# Side-chain swaps in a minibinder against a Marinilabiliaceae protein

The target is a putative zinc- or iron-chelating domain-containing protein from Marinilabiliaceae, possibly just one domain of it.

Target sequence: MKEHIKKVTKHVLDNQSAIDSALKMFPSCCKIGCAYCCIQPIEIVNIEELLISEFIRSKMSKENYAKVRLNIANWAEYFNDNYDDTGLMEVVNREFRELIDKDRIACPFLIENKCSIYPVRPLACRAHIMFDSPDLCRMDGLREAPPEVKNLRNFVFTNLTSIRDTTLRYLPVELELPRIFKPHRIRKLS

Starting minibinder, 65 residues: MSRSELRLSRLVDSEEDFEVLKRLLKEYGIPPKNVLNVAKLGKEVFLVQFYDEKGDIKHAIVKER

In silico complex, binder last:
């Protein structure tokens, strides 16, 4: 068990490093403090939650923790009030993302226009950049990334899901929200 | 074409990319049989996941110099 967790953690960190190295090859318009893409449900691979949970426990300030906890509760309430289907992964796609964008519901980790878990950003956020202008993200928060960025995301997604039966999850993940703040079982892959 | 080269060709989208990747892997000393995954990052630039000689998984960006 402990050895498997260490192996999984190393694998995620190695892929994050590969992403960071690859991103230096791109003409990115993205900078810290740009948060237009934080108005959407954020995808995670379940093995990423180990790093996020550890960061929250060991690095997050009490002030940010309190704000994040409140934001998660509010996000969960919004989700429960507005999402009328079952299935976390397959039905939380375009329709719910458009609703969140319309209602301007931010990721719970966005505090004062900055990501409070920036060092441990999941794949979806870490490998999401645009080559042109932030104004285009402001006008369309759901626009597709350039092909090279999508290749990088697919590369890392494949790498992360090859370790056992993993599933893609959303932040605030069912469903990992209770897990982050109240320990929860990892959801079984189908 | 060898078995390892056939598998490598399936990790890229075109014959042109395959020939470039093969040449770059040779320049970087990465045997095709050890390659696990590839992502094209640009013209003649690839991110490669591979087993090193010790069997450890490594990543490298291979590109024209």
């Amino acid at each position: 068990m402990k050895e498997h967790i260490k192996k999984v953690t190393k694998h995620v960190l190695d892929n994050q490093s590969a992403i960071d190295s690859a991103l230096k090859m791109f003409p990115s318009c993205c900078k810290i403090g740009c948060a237009y893409c934080c108005i959407q449900p954020i995808e995670i691979v379940n093995i990423e939650e180990l790093l996020i949970s550890e960061f929250i426990r060991s690095k997050m300030s009490k002030e940010n923790y309190a704000k994040v906890r409140l934001n998660i509760a509010n996000w969960a309430e919004y989700f429960n009030d507005n999402y009328d289907d079952t299935g976390l992964m397959e039905v939380v796609n375009r329709e719910f993302r458009e609703l969140i964008d319309k209602d301007r519901i931010a990721c719970p980790f966005l505090i004062e226009n900055k990501c409070s878990i920036y060092p441990v950003r999941p794949l979806a956020c870490r490998a999401h950049i645009m080559f042109d202008s932030p104004d285009l993200c402001r006008m369309d928060g759901l626009r597709e990334a350039p092909p090279e960025v999508k290749n990088l995301r697919n590369f890392v997604f494949t790498n992360l899901t090859s370790i056992r039966d993993t599933t893609l999850r959303y932040l605030p993940v069912e469903l990992e929200l209770p897990r982050i703040f109240k320990p929860h079982r990892i959801r079984k892959l189908s | 074409m060898s078995r390892s080269e056939l598998r490598l060709s399936r990790l890229v989208d075109s014959e042109e990319d395959f020939e470039v990747l093969k040449r770059l892997l040779k320049e970087y000393g990465i045997p095709p049989k050890n390659v696990l995954n590839v992502a094209k990052l640009g013209k003649e630039v690839f991110l490669v996941q591979f087993y090193d000689e010790k069997g450890d998984i490594k990543h490298a960006i291979v590109k024209e110099r």

All structures and outcomes here are computed predictions, not measurements.

The binder lays three strands against a mostly helical site. On strand 1, Asn37 hydrogen-bonds to target Asn159 and the backbone of target Phe155, while the Lys40 backbone bonds to target Asn151. Binder Asn37, Ala39, Leu47, Gln49 and His59 gather around target Phe155. Binder Leu41 rests on target Ala22 and Phe26, and binder Ile61 meets target Ser21.

Every swap is made in the binder, on the best design so far, called the incumbent.

## 1. p.Leu47Tyr and p.Val48Leu

On strand 2, Leu47 lies against target Phe155, which Val48 only grazes. Modelled against the target, this variant shows a large loss in affinity. No reliable pose emerges. Tyrosine may crowd the interface, but this design cannot separate the two swaps.

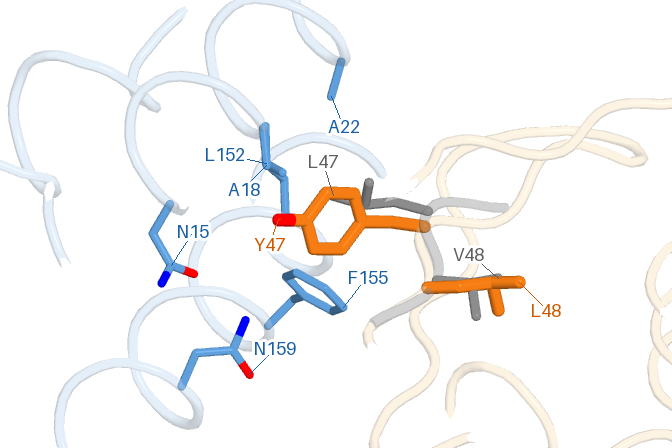
Swaps p.Leu47Tyr and p.Val48Leu are overlaid on the earlier pose, with old side chains gray, new ones orange, and target residues including Ala18 and Phe155 blue. Throughout, dashed lines are the polar contacts of just the one model drawn; the discussion ignores those that don't recur across predictions.

## 2. p.Phe18Leu

Binder Phe18, in helix 2, has no steady contact with the target. With leucine here, the binder is predicted to bind more strongly, and this design becomes the incumbent. Leu18 makes no steady contact either, so the contacts do not explain the gain.

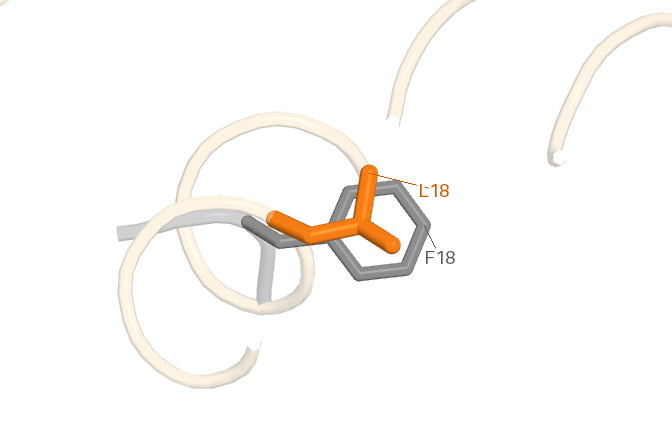
Swap p.Phe18Leu is shown with no target residue close enough to draw.

## 3. p.Ala39Leu and p.Val45Gly

Ala39 on strand 1 touches target Phe155, and Val45 on strand 2 touches target Met25. With these swaps, predicted binding suffers badly. The binder cannot be placed confidently. Leucine may overfill a tight space, while glycine removes packing and may loosen the strand; either could be responsible.

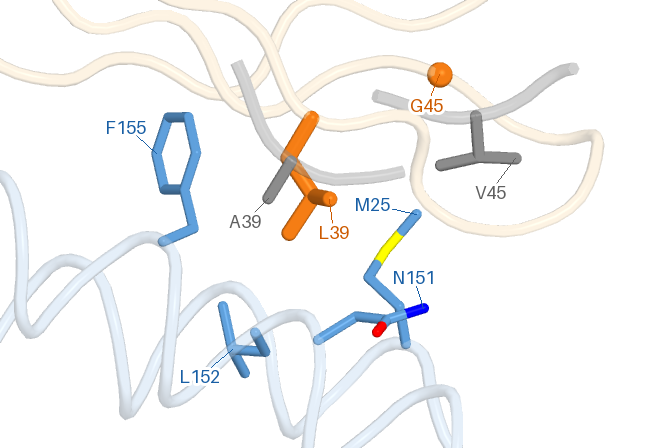
Swaps p.Ala39Leu and p.Val45Gly appear with target Met25, Asn151, Leu152 and Phe155.

## 4. p.Asn37Ser

Asn37 on strand 1 leans on target Phe155 and hydrogen-bonds to its backbone and to target Asn159. For the binder carrying serine, modelled association is strongly disfavored relative to the incumbent. No dependable pose results. Serine is polar but probably too short to reach both partners.

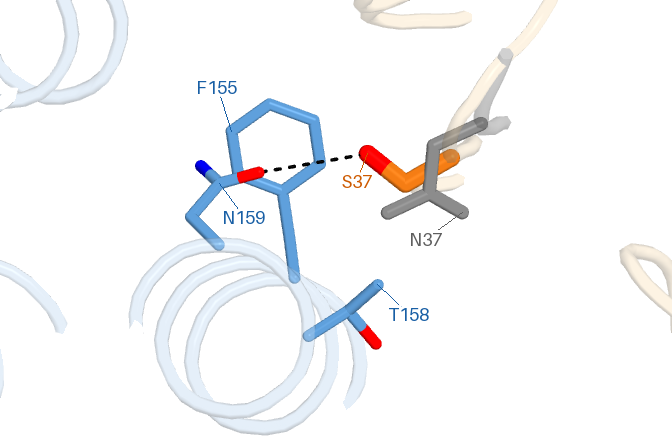
Swap p.Asn37Ser appears with target Phe155, Thr158 and Asn159.

## 5. p.Asn37Gln

This swap keeps the amide that bonds to target Phe155 and Asn159 but extends it by one carbon. Engineered into the incumbent, it greatly loosens predicted binding.

Gln37 touches target Phe155 and Thr158 without the former hydrogen bonds. Binder Gln49 gains a bond to target Asn159, while binder His59 loses contact with target Asp14. The amide at position 37 seems to need asparagine's exact reach.

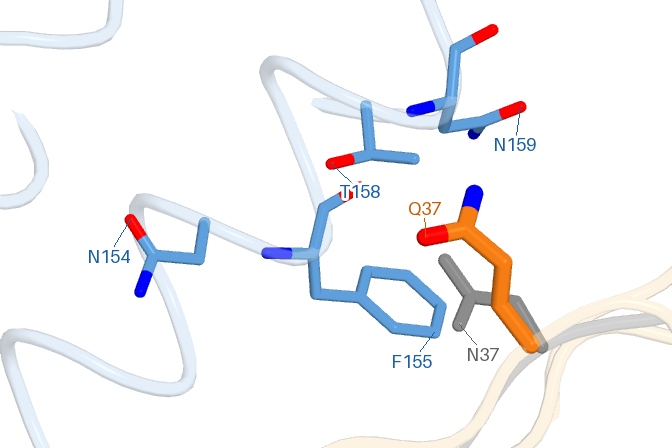
Swap p.Asn37Gln appears with target Asn154, Phe155, Thr158 and Asn159.

## 6. p.Ile61Gln

In the incumbent, Ile61 on strand 3 rests against target Ser21 and Met25. The glutamine variant shows a large loss in computed affinity. Its placement is uncertain. A flexible, polar side chain is probably a poor substitute for branched hydrocarbon beside the target's methionine.

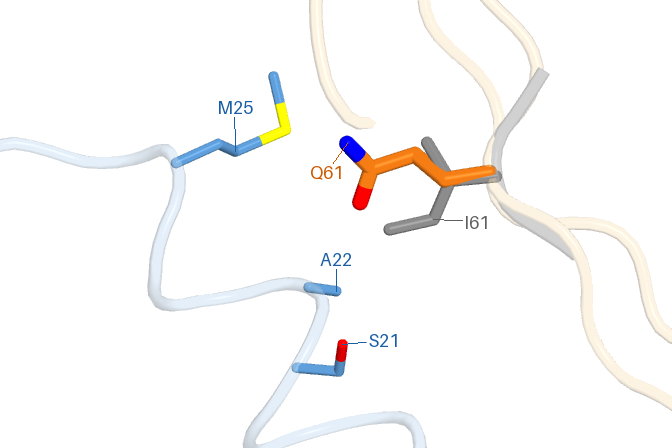
Swap p.Ile61Gln appears with target Ser21, Ala22 and Met25.

## 7. p.Gly42Trp and p.Val48Tyr

Gly42 on strand 1 just brushes target Glu148, as Val48 on strand 2 does target Phe155. Given both aromatic side chains, the binder is expected to bind far less strongly. No convincing pose remains. Added bulk or the loss of glycine's backbone freedom could matter, but neither swap is isolated.

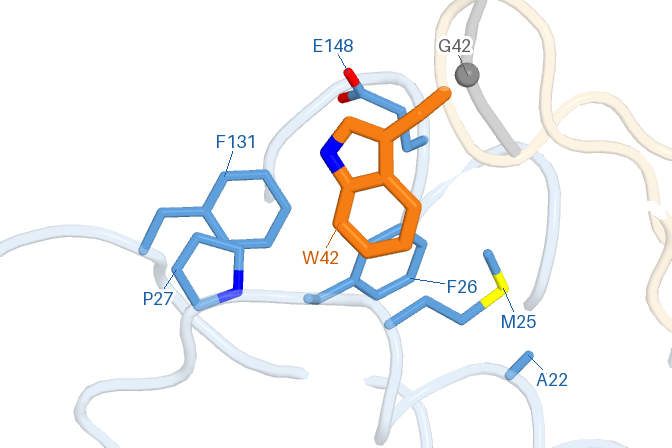
Swap p.Gly42Trp is overlaid on the earlier pose near target Met25, Phe26, Phe131 and Glu148.

## 8. p.Leu41Met

Leu41 on strand 1 nestles against target Ala22 and Phe26. With methionine there, modelled binding deteriorates sharply. The new contacts cannot be read reliably. Since methionine is also hydrophobic, this patch likely depends on leucine's branched shape as well.

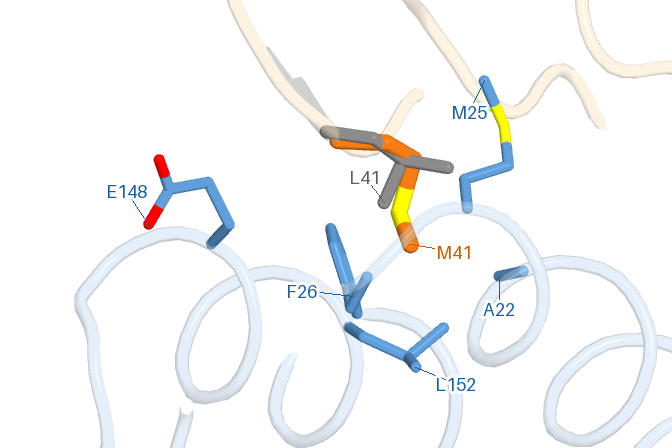
Swap p.Leu41Met is overlaid on the earlier pose near target Ala22, Phe26 and Leu152.

## 9. p.Val38Thr and p.Leu41Trp

Both positions lie on strand 1, where Val38 skims target Phe155 and Leu41 contacts target Ala22 and Phe26. For this design, predicted association is heavily disfavored relative to the incumbent. There is no trustworthy pose. Tryptophan may be too large for leucine's space, though threonine could contribute.

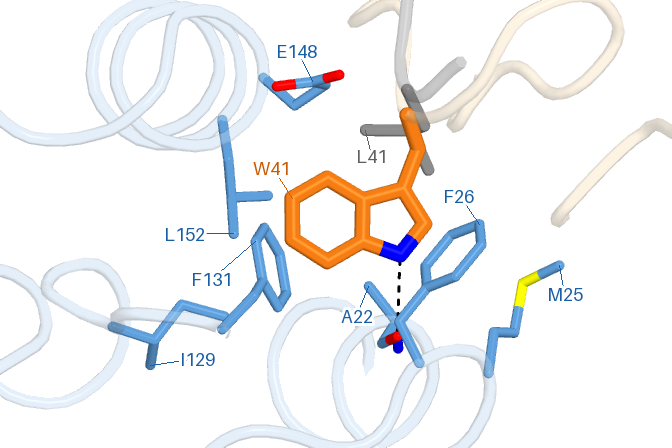
Swap p.Leu41Trp appears with target Ala22, Phe26, Phe131 and Leu152.

## 10. p.Gln49Met

Gln49 on strand 2 lies against target Phe155. Introduced into the incumbent, methionine tightens predicted binding, and the swap is carried forward with p.Phe18Leu. Met49 contacts both target Phe155 and Asn159. A nonpolar chain of similar length probably covers the aromatic ring better, without the cost of burying an amide.

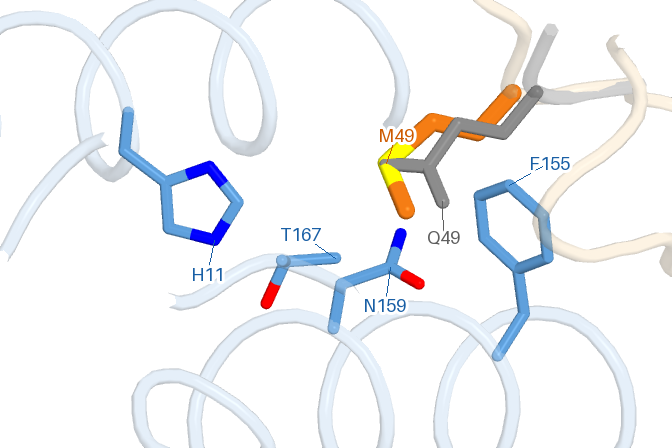
Swap p.Gln49Met appears with target His11, Phe155, Asn159 and Thr167.

## 11. p.Leu41Glu

Glutamate replaces the strand 1 leucine that meets target Ala22 and Phe26. Against the target, this variant shows a steep loss in predicted affinity. It has no well-defined placement. Stripping water from a charge on this nonpolar patch is likely costly, and nearby target Glu148 may repel it.

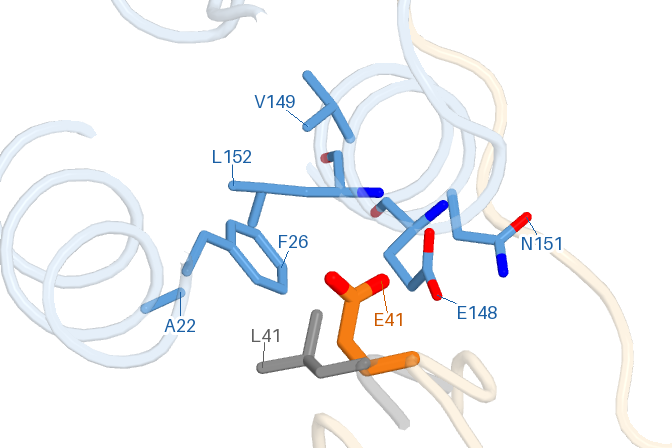
Swap p.Leu41Glu is overlaid on the earlier pose near target Ala22, Phe26, Glu148 and Leu152.

## 12. p.Glu19Arg and p.Val38Ala

Binder Glu19 in helix 2 has no lasting target contact, and Val38 on strand 1 hardly reaches target Phe155. Edited at both positions, the binder is expected to bind more strongly, and both swaps join the incumbent. Arg19 still lacks a steady contact, and Ala38 still only grazes target Phe155. The contacts leave the gain unexplained, and neither swap can be credited alone.

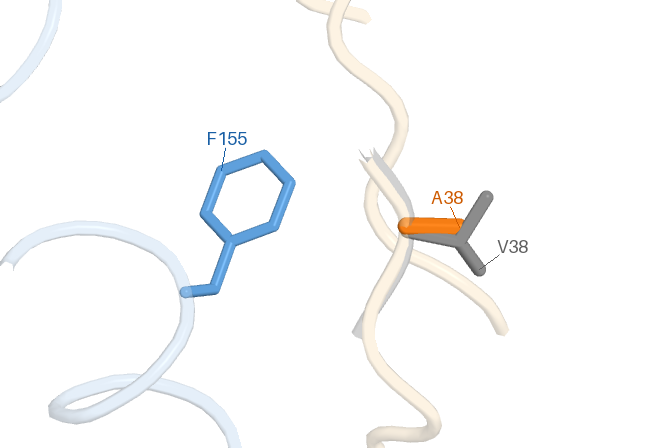
Swap p.Val38Ala appears with target Phe155.

## 13. p.Met49Glu

Met49 on strand 2 touches target Phe155 and Asn159. With glutamate in its place, computed binding suffers. Glu49 keeps both contacts and adds a hydrogen bond to target Asn159, but binder His59 loses its bond to target Asn15. The new bond apparently cannot offset that loss and the cost of a charge beside the ring.

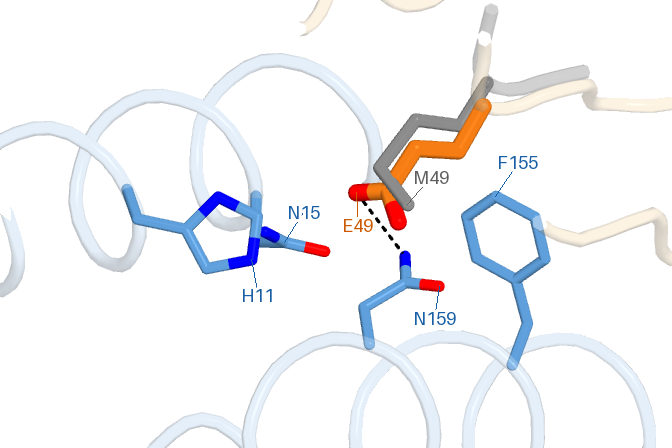
Swap p.Met49Glu appears with target His11, Asn15, Phe155 and Asn159.

## 14. p.Leu47Tyr

Leu47 on strand 2 now contacts target Ala18 and Phe155. For the binder carrying tyrosine as its only new swap, predicted association is strongly disfavored. No credible pose is found, perhaps because the larger, hydroxyl-bearing ring cannot fit between those residues. This swap could therefore account for the loss in design 1, although the background differs.

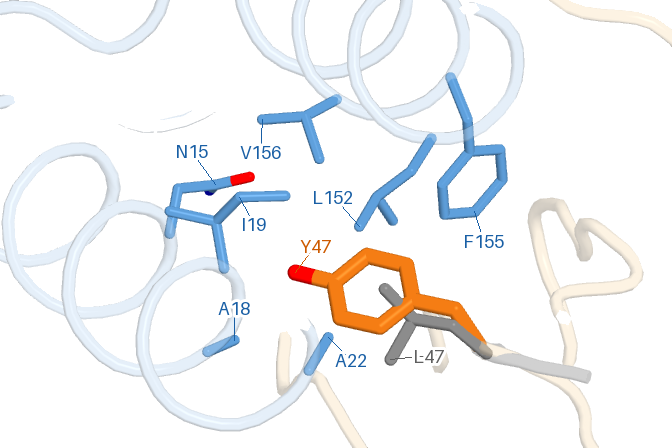
Swap p.Leu47Tyr appears with target Asn15, Ala18, Leu152 and Phe155.

## 15. p.Met49Gly

This swap removes the strand 2 side chain lying on target Phe155 and Asn159. Built into the incumbent, it severely loosens modelled binding. The binder's position becomes uncertain. Glycine presumably leaves part of the ring uncovered and may also destabilize the strand.

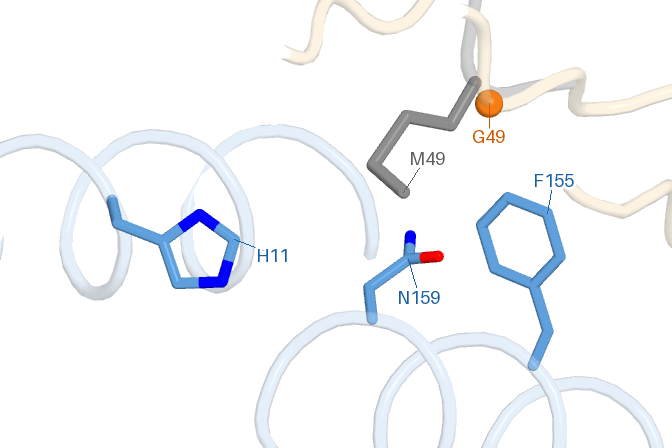
Swap p.Met49Gly appears with target His11, Phe155 and Asn159.

## 16. p.Asn37Met and p.Leu41Ile

On strand 1, Asn37 bonds to target Phe155 and Asn159, while Leu41 now touches target Ala22, Phe26 and Leu152. The double variant shows a large loss in predicted affinity. No reliable pose emerges. Methionine cannot reproduce the amide's hydrogen bonds, and isoleucine branches closer to the backbone; either change may be responsible.

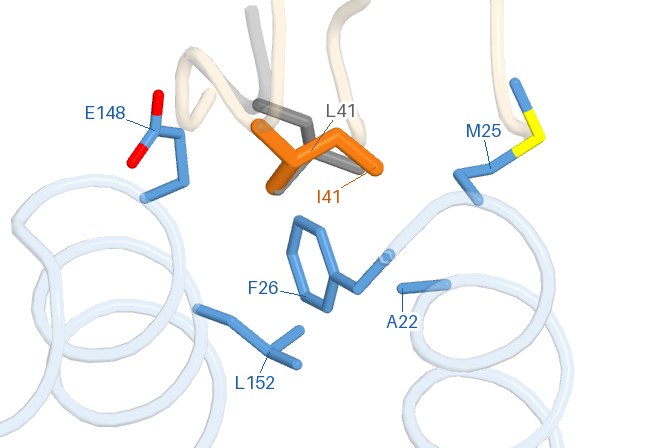
Swap p.Leu41Ile appears with target Ala22, Phe26 and Leu152.

## The final design

The best overall is design 12, carrying p.Phe18Leu, p.Glu19Arg, p.Val38Ala and p.Gln49Met. Its predicted binding is far better than the starting design's, and its interface is modelled confidently.

Final sequence: MSRSELRLSRLVDSEEDLRVLKRLLKEYGIPPKNVLNAAKLGKEVFLVMFYDEKGDIKHAIVKER

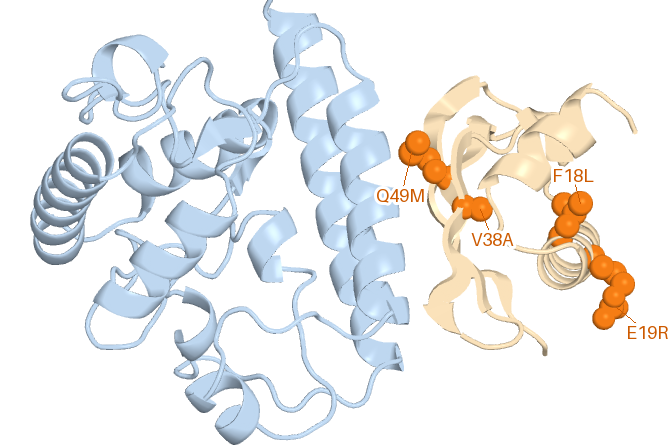
The final complex shows the target in pale blue and the binder in pale orange, with side chains that differ from the start as orange spheres.

## What this target wants

The predictions favor close nonpolar packing around target Phe155, supplied by binder Ala39, Leu47 and Met49. At position 49, methionine does better than glutamine, glutamate or glycine. They also favor leucine at binder position 41, against target Ala22, Phe26 and Leu152, and hydrophobic Ile61 alongside Val45 at target Met25.

The favored polar contacts include binder Asn37, which bridges target Asn159 and the Phe155 backbone and is preferred over both serine and glutamine. Binder His59 bonds to target Asn15 and the Lys40 backbone to target Asn151, though neither position is varied here. Changes with little or no target contact can also help, for reasons the contacts do not reveal.

The predictions argue against negative charge at binder positions 41 and 49, tyrosine at 47, glycine at 49 and glutamine at 61. At positions 37 and 41, they disfavor even conservative swaps.